# A nanobody against a DUF493 domain-containing protein

The target, a DUF493 domain-containing protein from Chlorobiales: MKDISFDRLQARLDEEKYPSPFVFKFIAPLERVNDVIKIFNPSPVTTKSSRNGNYISVTAELEMHSSSEIISIYRAASAIDGVILL

The starting nanobody, numbered sequentially along its chain: QVQLVESGGGLVQAGGSLRLSCAASGSPIGLNNVGWYRQAPGKQRELVAAIFLLVEDKYADSVKGRFTLSRDNAKNTVYLQMNSLKPEDTAVYYCNVKGPRSYWGQGTQVTVSS

Structure prediction before any mutation:
Amino acid sequence: MKDISFDRLQARLDEEKYPSPFVFKFIAPLERVNDVIKIFNPSPVTTKSSRNGNYISVTAELEMHSSSEIISIYRAASAIDGVILL
Amino acid sequence: QVQLVESGGGLVQAGGSLRLSCAASGSPIGLNNVGWYRQAPGKQRELVAAIFLLVEDKYADSVKGRFTLSRDNAKNTVYLQMNSLKPEDTAVYYCNVKGPRSYWGQGTQVTVSS
Repeated sequence: MKDISFDRLQARLDEEKYPSPFVFKFIAPLERVNDVIKIFNPSPVTTKSSRNGNYISVTAELEMHSSSEIISIYRAASAIDGVILL
Repeated sequence: QVQLVESGGGLVQAGGSLRLSCAASGSPIGLNNVGWYRQAPGKQRELVAAIFLLVEDKYADSVKGRFTLSRDNAKNTVYLQMNSLKPEDTAVYYCNVKGPRSYWGQGTQVTVSS
């Protein structure tokens, strides 16, 4: 999403207390899903295929220690073509 | 494990107001997508309003301008302020939190008399 302001998102995330569990959900084209999974290595992820198999949802629950850590993961995912941040 | 407790429902005359509360435990409200859904007798559960982490809040067209979401992170609670209530707003209202899966409260009844 081109409209995500990471500064605004970080300001909102800074209102929270850490460490905290946090759930990331991304939708990736099949050809990009391994790039998304690598963001989380070695942490496990859950994947689920779309009806046609062309898109894969990737879900990861991690303990986050700061808003900057969360933002870093969102930035990495947003740099992968065709990945949707949920 | 996420647990959600809704409160604030009741009987109110048309034109009146109610404020619903959803107190969460087991997950911070501010780090999750959260929302209110409602289900009237014989109808499917429908989205009323939601707070999203990444995008703008969403309201059902039927409630825009009348209902307002807010949250209090210190209390881990999300609120739905319902103004200008109409009989068609009568339903059980459910709080929903999206974690690894959807979590739902038990619901709070809102009844709007004409």

All structures and binding effects described here are predicted, not measured.

## The three CDR loops

If you make the CDR1 swap L31V in the binder, predicted binding goes down. Valine still rests against target E16 and F22, and binder P28 picks up a contact with target P21. The shorter side chain probably fills this site less well, so the starting design remains the parent.

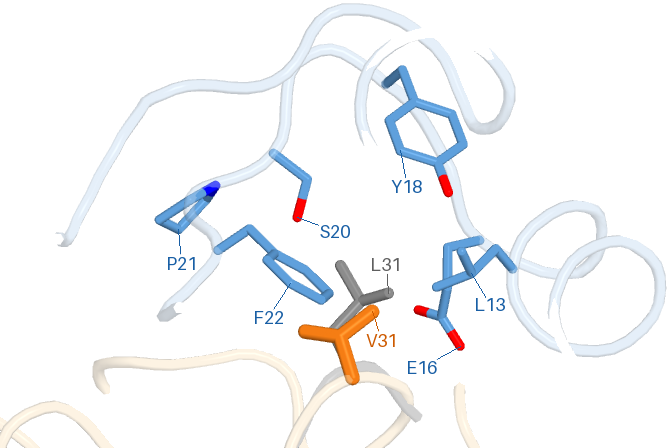
L31V near target E16, P21 and F22, with the old side chain in gray, the new one in orange and target residues in blue. The close-ups each come from a single predicted structure, whose polar contacts are dashed; the text goes by what most predictions agree on, which may be fewer bonds.

Modeling suggests that with G30E in CDR1 and V55P in CDR2, the binder loses much of its affinity. No reliable complex emerges. G30 only grazes target E16, and V55 has no lasting contact. Glutamate could repel E16, or proline could distort CDR2.

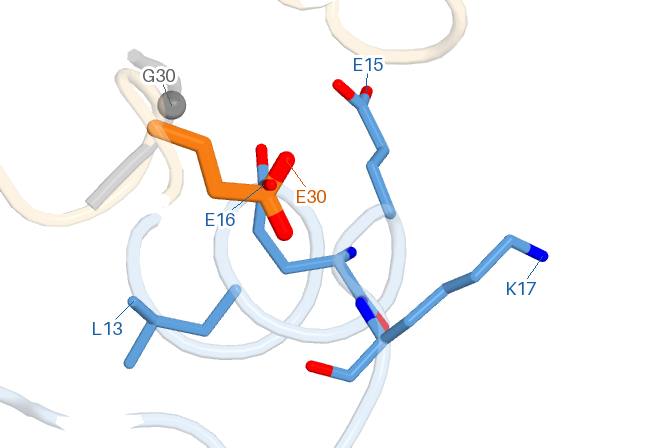
G30E laid onto the parent's pose, near target E15, E16 and K17.

The variant with I29V in CDR1 and G99A in CDR3 has lower predicted affinity than the parent. Neither residue at 29 holds a contact with the target. Position 99 loses its backbone hydrogen bond to target K25, and new bonds from the CDR2 backbone to target R8 apparently do not compensate.

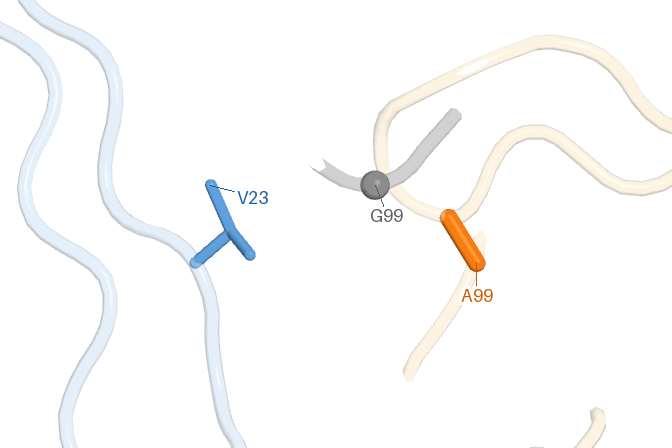
G99A near target V23.

After L31E and the CDR2 swap L53Y, computed affinity is much lower. The model cannot place the binder with confidence. In the parent, both leucines touch target F22, and L53 also meets target L9 and L13. A charge and a bulky polar ring plausibly suit this greasy patch poorly, though either could be responsible.

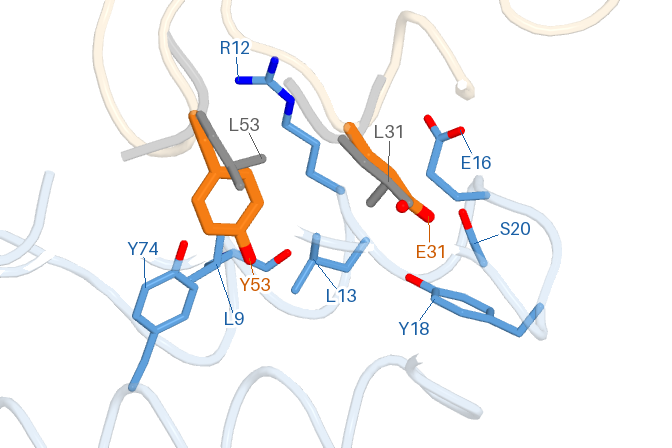
L53Y and L31E laid onto the parent's pose, near target L9, L13 and E16.

If you combine G30L with the CDR3 swap P100R, binding is expected to weaken. L30 merely brushes target R12, E15 and E16. R100 trades proline's packing on target V23 for a hydrogen bond to T46 and a salt bridge with E61, while binder N73 loses its bond to target E16. Gaining a salt bridge does not guarantee a better interface.

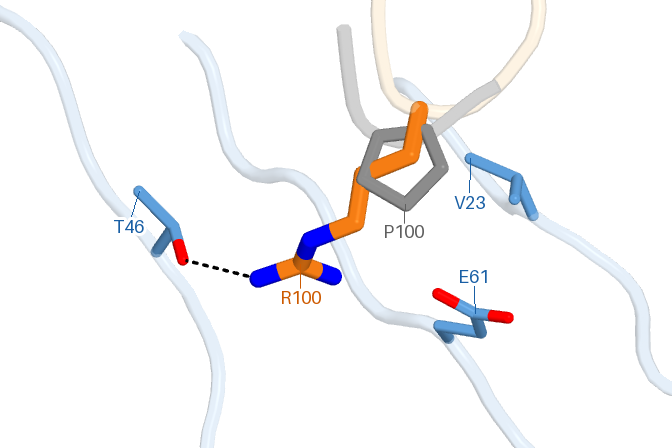
P100R near target V23, T46 and E61.

With G30F and L31T, modeling suggests a large loss of affinity. No dependable binding arrangement is found. Phenylalanine may crowd the space beside target E16, while threonine offers target F22 less nonpolar surface than leucine does.

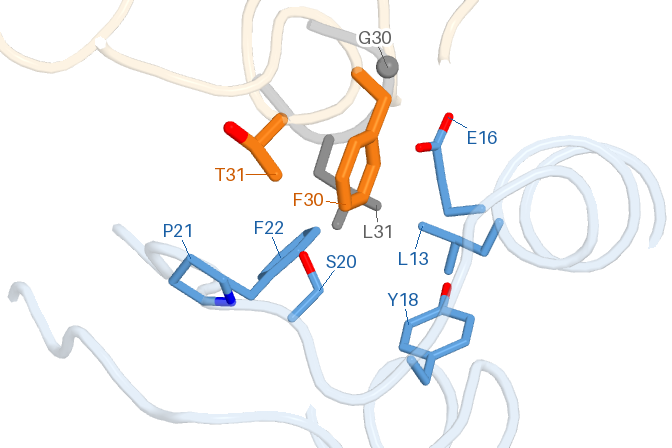
L31T and G30F near target L13, E16 and F22.

For L53V with P100G, predicted affinity is far below the parent's. The binder's placement becomes uncertain. Both swaps remove carbon from packing sites, one against target L9, L13 and F22 and the other against V23, which may leave too little hydrophobic contact.

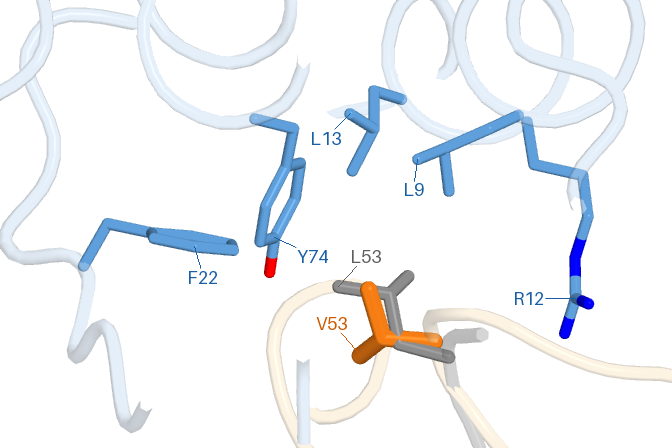
L53V near target L9, L13 and F22.

After F52I in CDR2, predicted affinity is higher. The backbone hydrogen bond from position 52 to target R12 gives way to a glancing contact, but binder L54 now also packs against target I4. Removing the ring may let the loop settle differently. This variant becomes the parent.

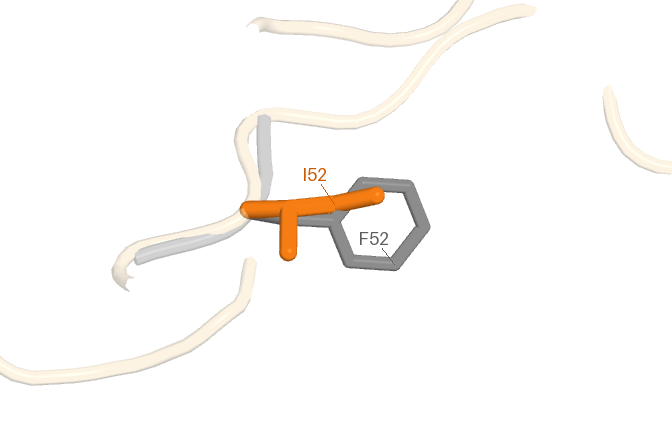
F52I, with no target residue close enough to be drawn.

## CDR1 and CDR3 beside the target's strands

If you make P28L in CDR1, predicted binding drops sharply. Proline only skims target S20, yet with leucine there is no convincing complex. That slight contact does little to explain so large an effect.

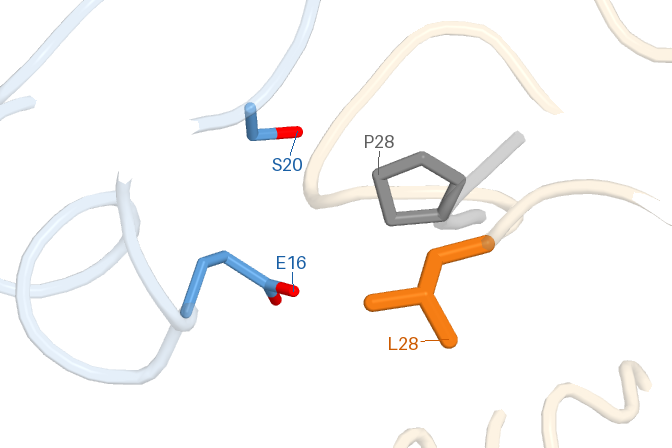
P28L laid onto the parent's pose, near target E16 and S20.

Modeling suggests that with P100H, the binder keeps about the same affinity. Histidine exchanges packing on target V23 for light contact with V23, K25, T46, T59 and E61, and binder L53 gains packing on target R12. These changes may roughly cancel, and the parent is kept.

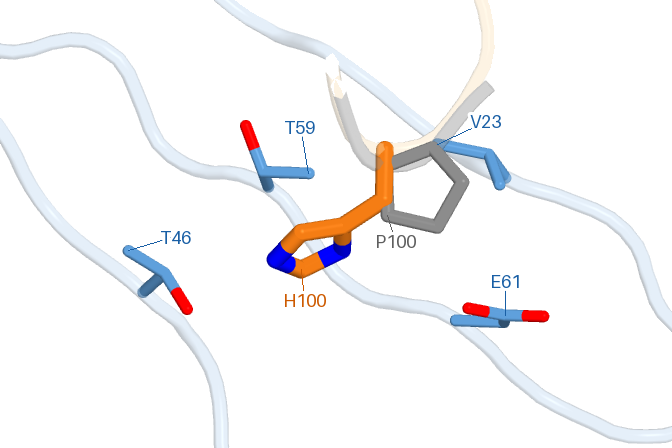
P100H near target V23, T46, T59 and E61.

Variant G30K has much lower computed affinity than the parent. Although lysine might seem a good partner for nearby target E16, no trustworthy complex forms. Every variant replacing G30 has fared worse, and this one isolates the position, suggesting that the loop needs glycine's small size or backbone freedom.

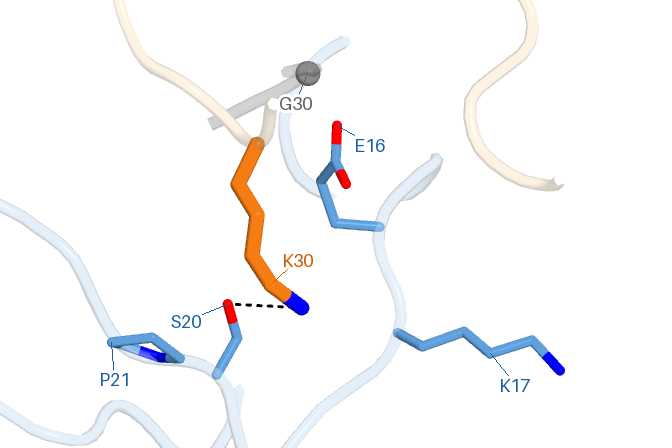
G30K near target E16, K17 and S20.

## CDR1 and CDR2 along the target's first helix

After L31I and L53Y, predicted affinity is far lower. The binder has no well-defined position, so the leucines' packing around target F22 cannot be followed. L53Y has now appeared in two such variants, which casts suspicion on tyrosine, but each also changes L31.

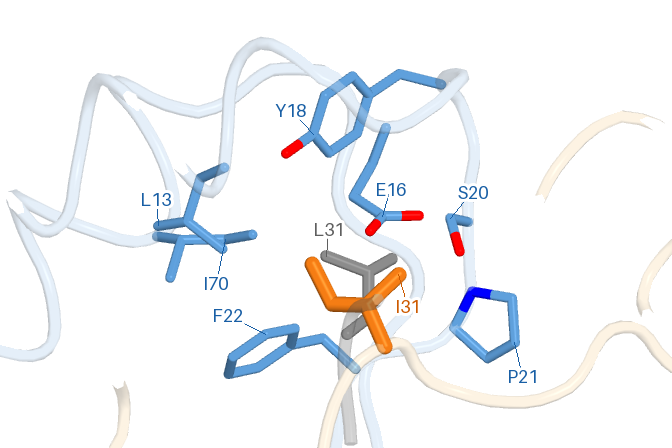
L31I near target L13, E16 and F22.

If you make P28K and I52L together, predicted binding goes up. Where proline hardly reached target S20, lysine hydrogen-bonds to it and to the backbone of K17, and lies along E16. A long chain with a polar tip plausibly suits this polar edge better than leucine does.

L52 restores the backbone bond to target R12, which also gains a bond from the backbone of binder G30 and packing from binder L53 and R71. Neither swap can take sole credit, and both enter the parent.

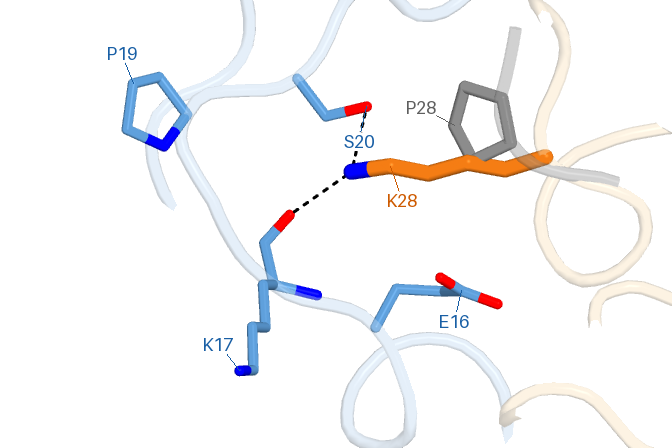
P28K near target E16, K17 and S20.

Modeling suggests that L54F in CDR2, together with P100E, costs a great deal of affinity. F54 keeps leucine's packing partners, target I4, L9, Y74, L85 and L86, but loses a backbone bond to R8. Binder L53 also loses contact with target F22. E100 gives up target V23 and sits near the like-charged E61. Repulsion and an oversized ring could both contribute.

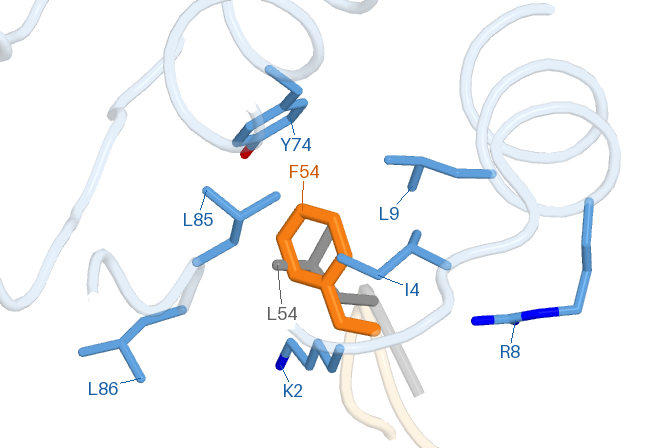
L54F near target I4, L9, Y74, L85 and L86.

Variant L31F falls below the parent in predicted affinity. The ring adds target L13, Y18 and S20 to leucine's partners, E16 and F22. Binder V55 gains a backbone bond to target R8, and binder D57 a salt bridge with R12. However, binder G30 and L53 lose their hold on R12, and G99 its bond to target K25. Since valine is also worse, leucine's size and shape appear to fit best.

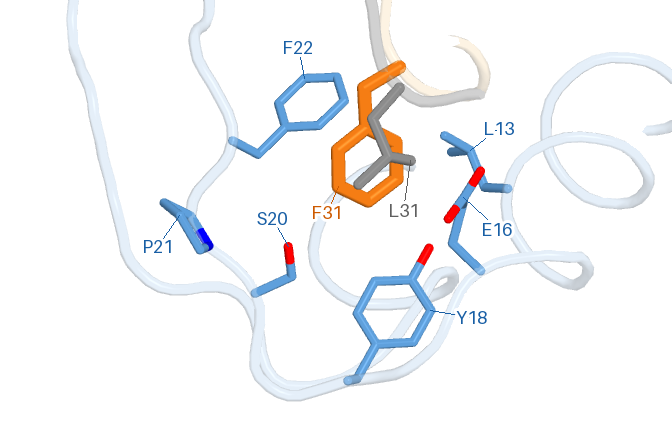
L31F near target L13, E16, Y18 and F22.

## CDR3 against the target's sheet

After G99A and P100L, computed affinity is higher. A99 keeps the backbone bond to target K25, and L100 extends proline's packing on V23 to E61. Leucine may help by covering more of the sheet without adding charge. The backbones of binder L52 and V55 gain bonds to target R8, while G30 and L53 lose contacts with R12.

Both swaps are kept. G99A also appeared in a weaker variant, alongside I29V, so its own contribution is unclear.

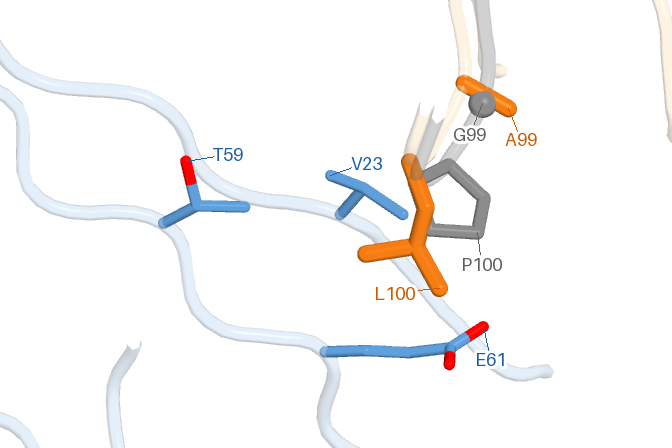
P100L and G99A near target V23, T59 and E61.

## The interface as a whole

The best design carries P28K, F52L, G99A and P100L. It is predicted to bind far better than the start, with a confidently modeled interface.

Its sequence: QVQLVESGGGLVQAGGSLRLSCAASGSKIGLNNVGWYRQAPGKQRELVAAILLLVEDKYADSVKGRFTLSRDNAKNTVYLQMNSLKPEDTAVYYCNVKALRSYWGQGTQVTVSS

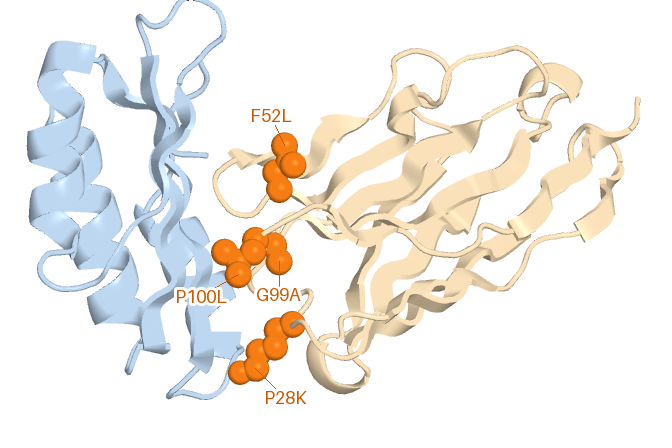
The whole final complex, with the target in pale blue, the binder in pale orange and side chains that differ from the start as orange spheres.

The predictions favor a hydrophobic core of binder leucines: L31 on target E16 and F22, L53 on L9 and F22, and L54 on I4, L9, Y74, L85 and L86. In CDR3, they favor leucine at 100 against target V23 and E61, with a small residue at 99 whose backbone reaches K25.

Polar contacts surround this core. Lysine at binder position 28 bonds to target S20 and the K17 backbone. The CDR2 backbone engages target R8 and R12, with an aliphatic side chain favored at 52, and binder D57 pairs with R12. In the framework, R71 forms a salt bridge with target E15 despite lying near the like-charged R12, and N73 bonds to E15 and E16.

The predictions argue against replacing G30, putting leucine at 28, or shrinking or enlarging L31. With less certainty, because these swaps come only in pairs, they also disfavor changing L53 or L54, proline at 55, and glycine, arginine or glutamate at 100.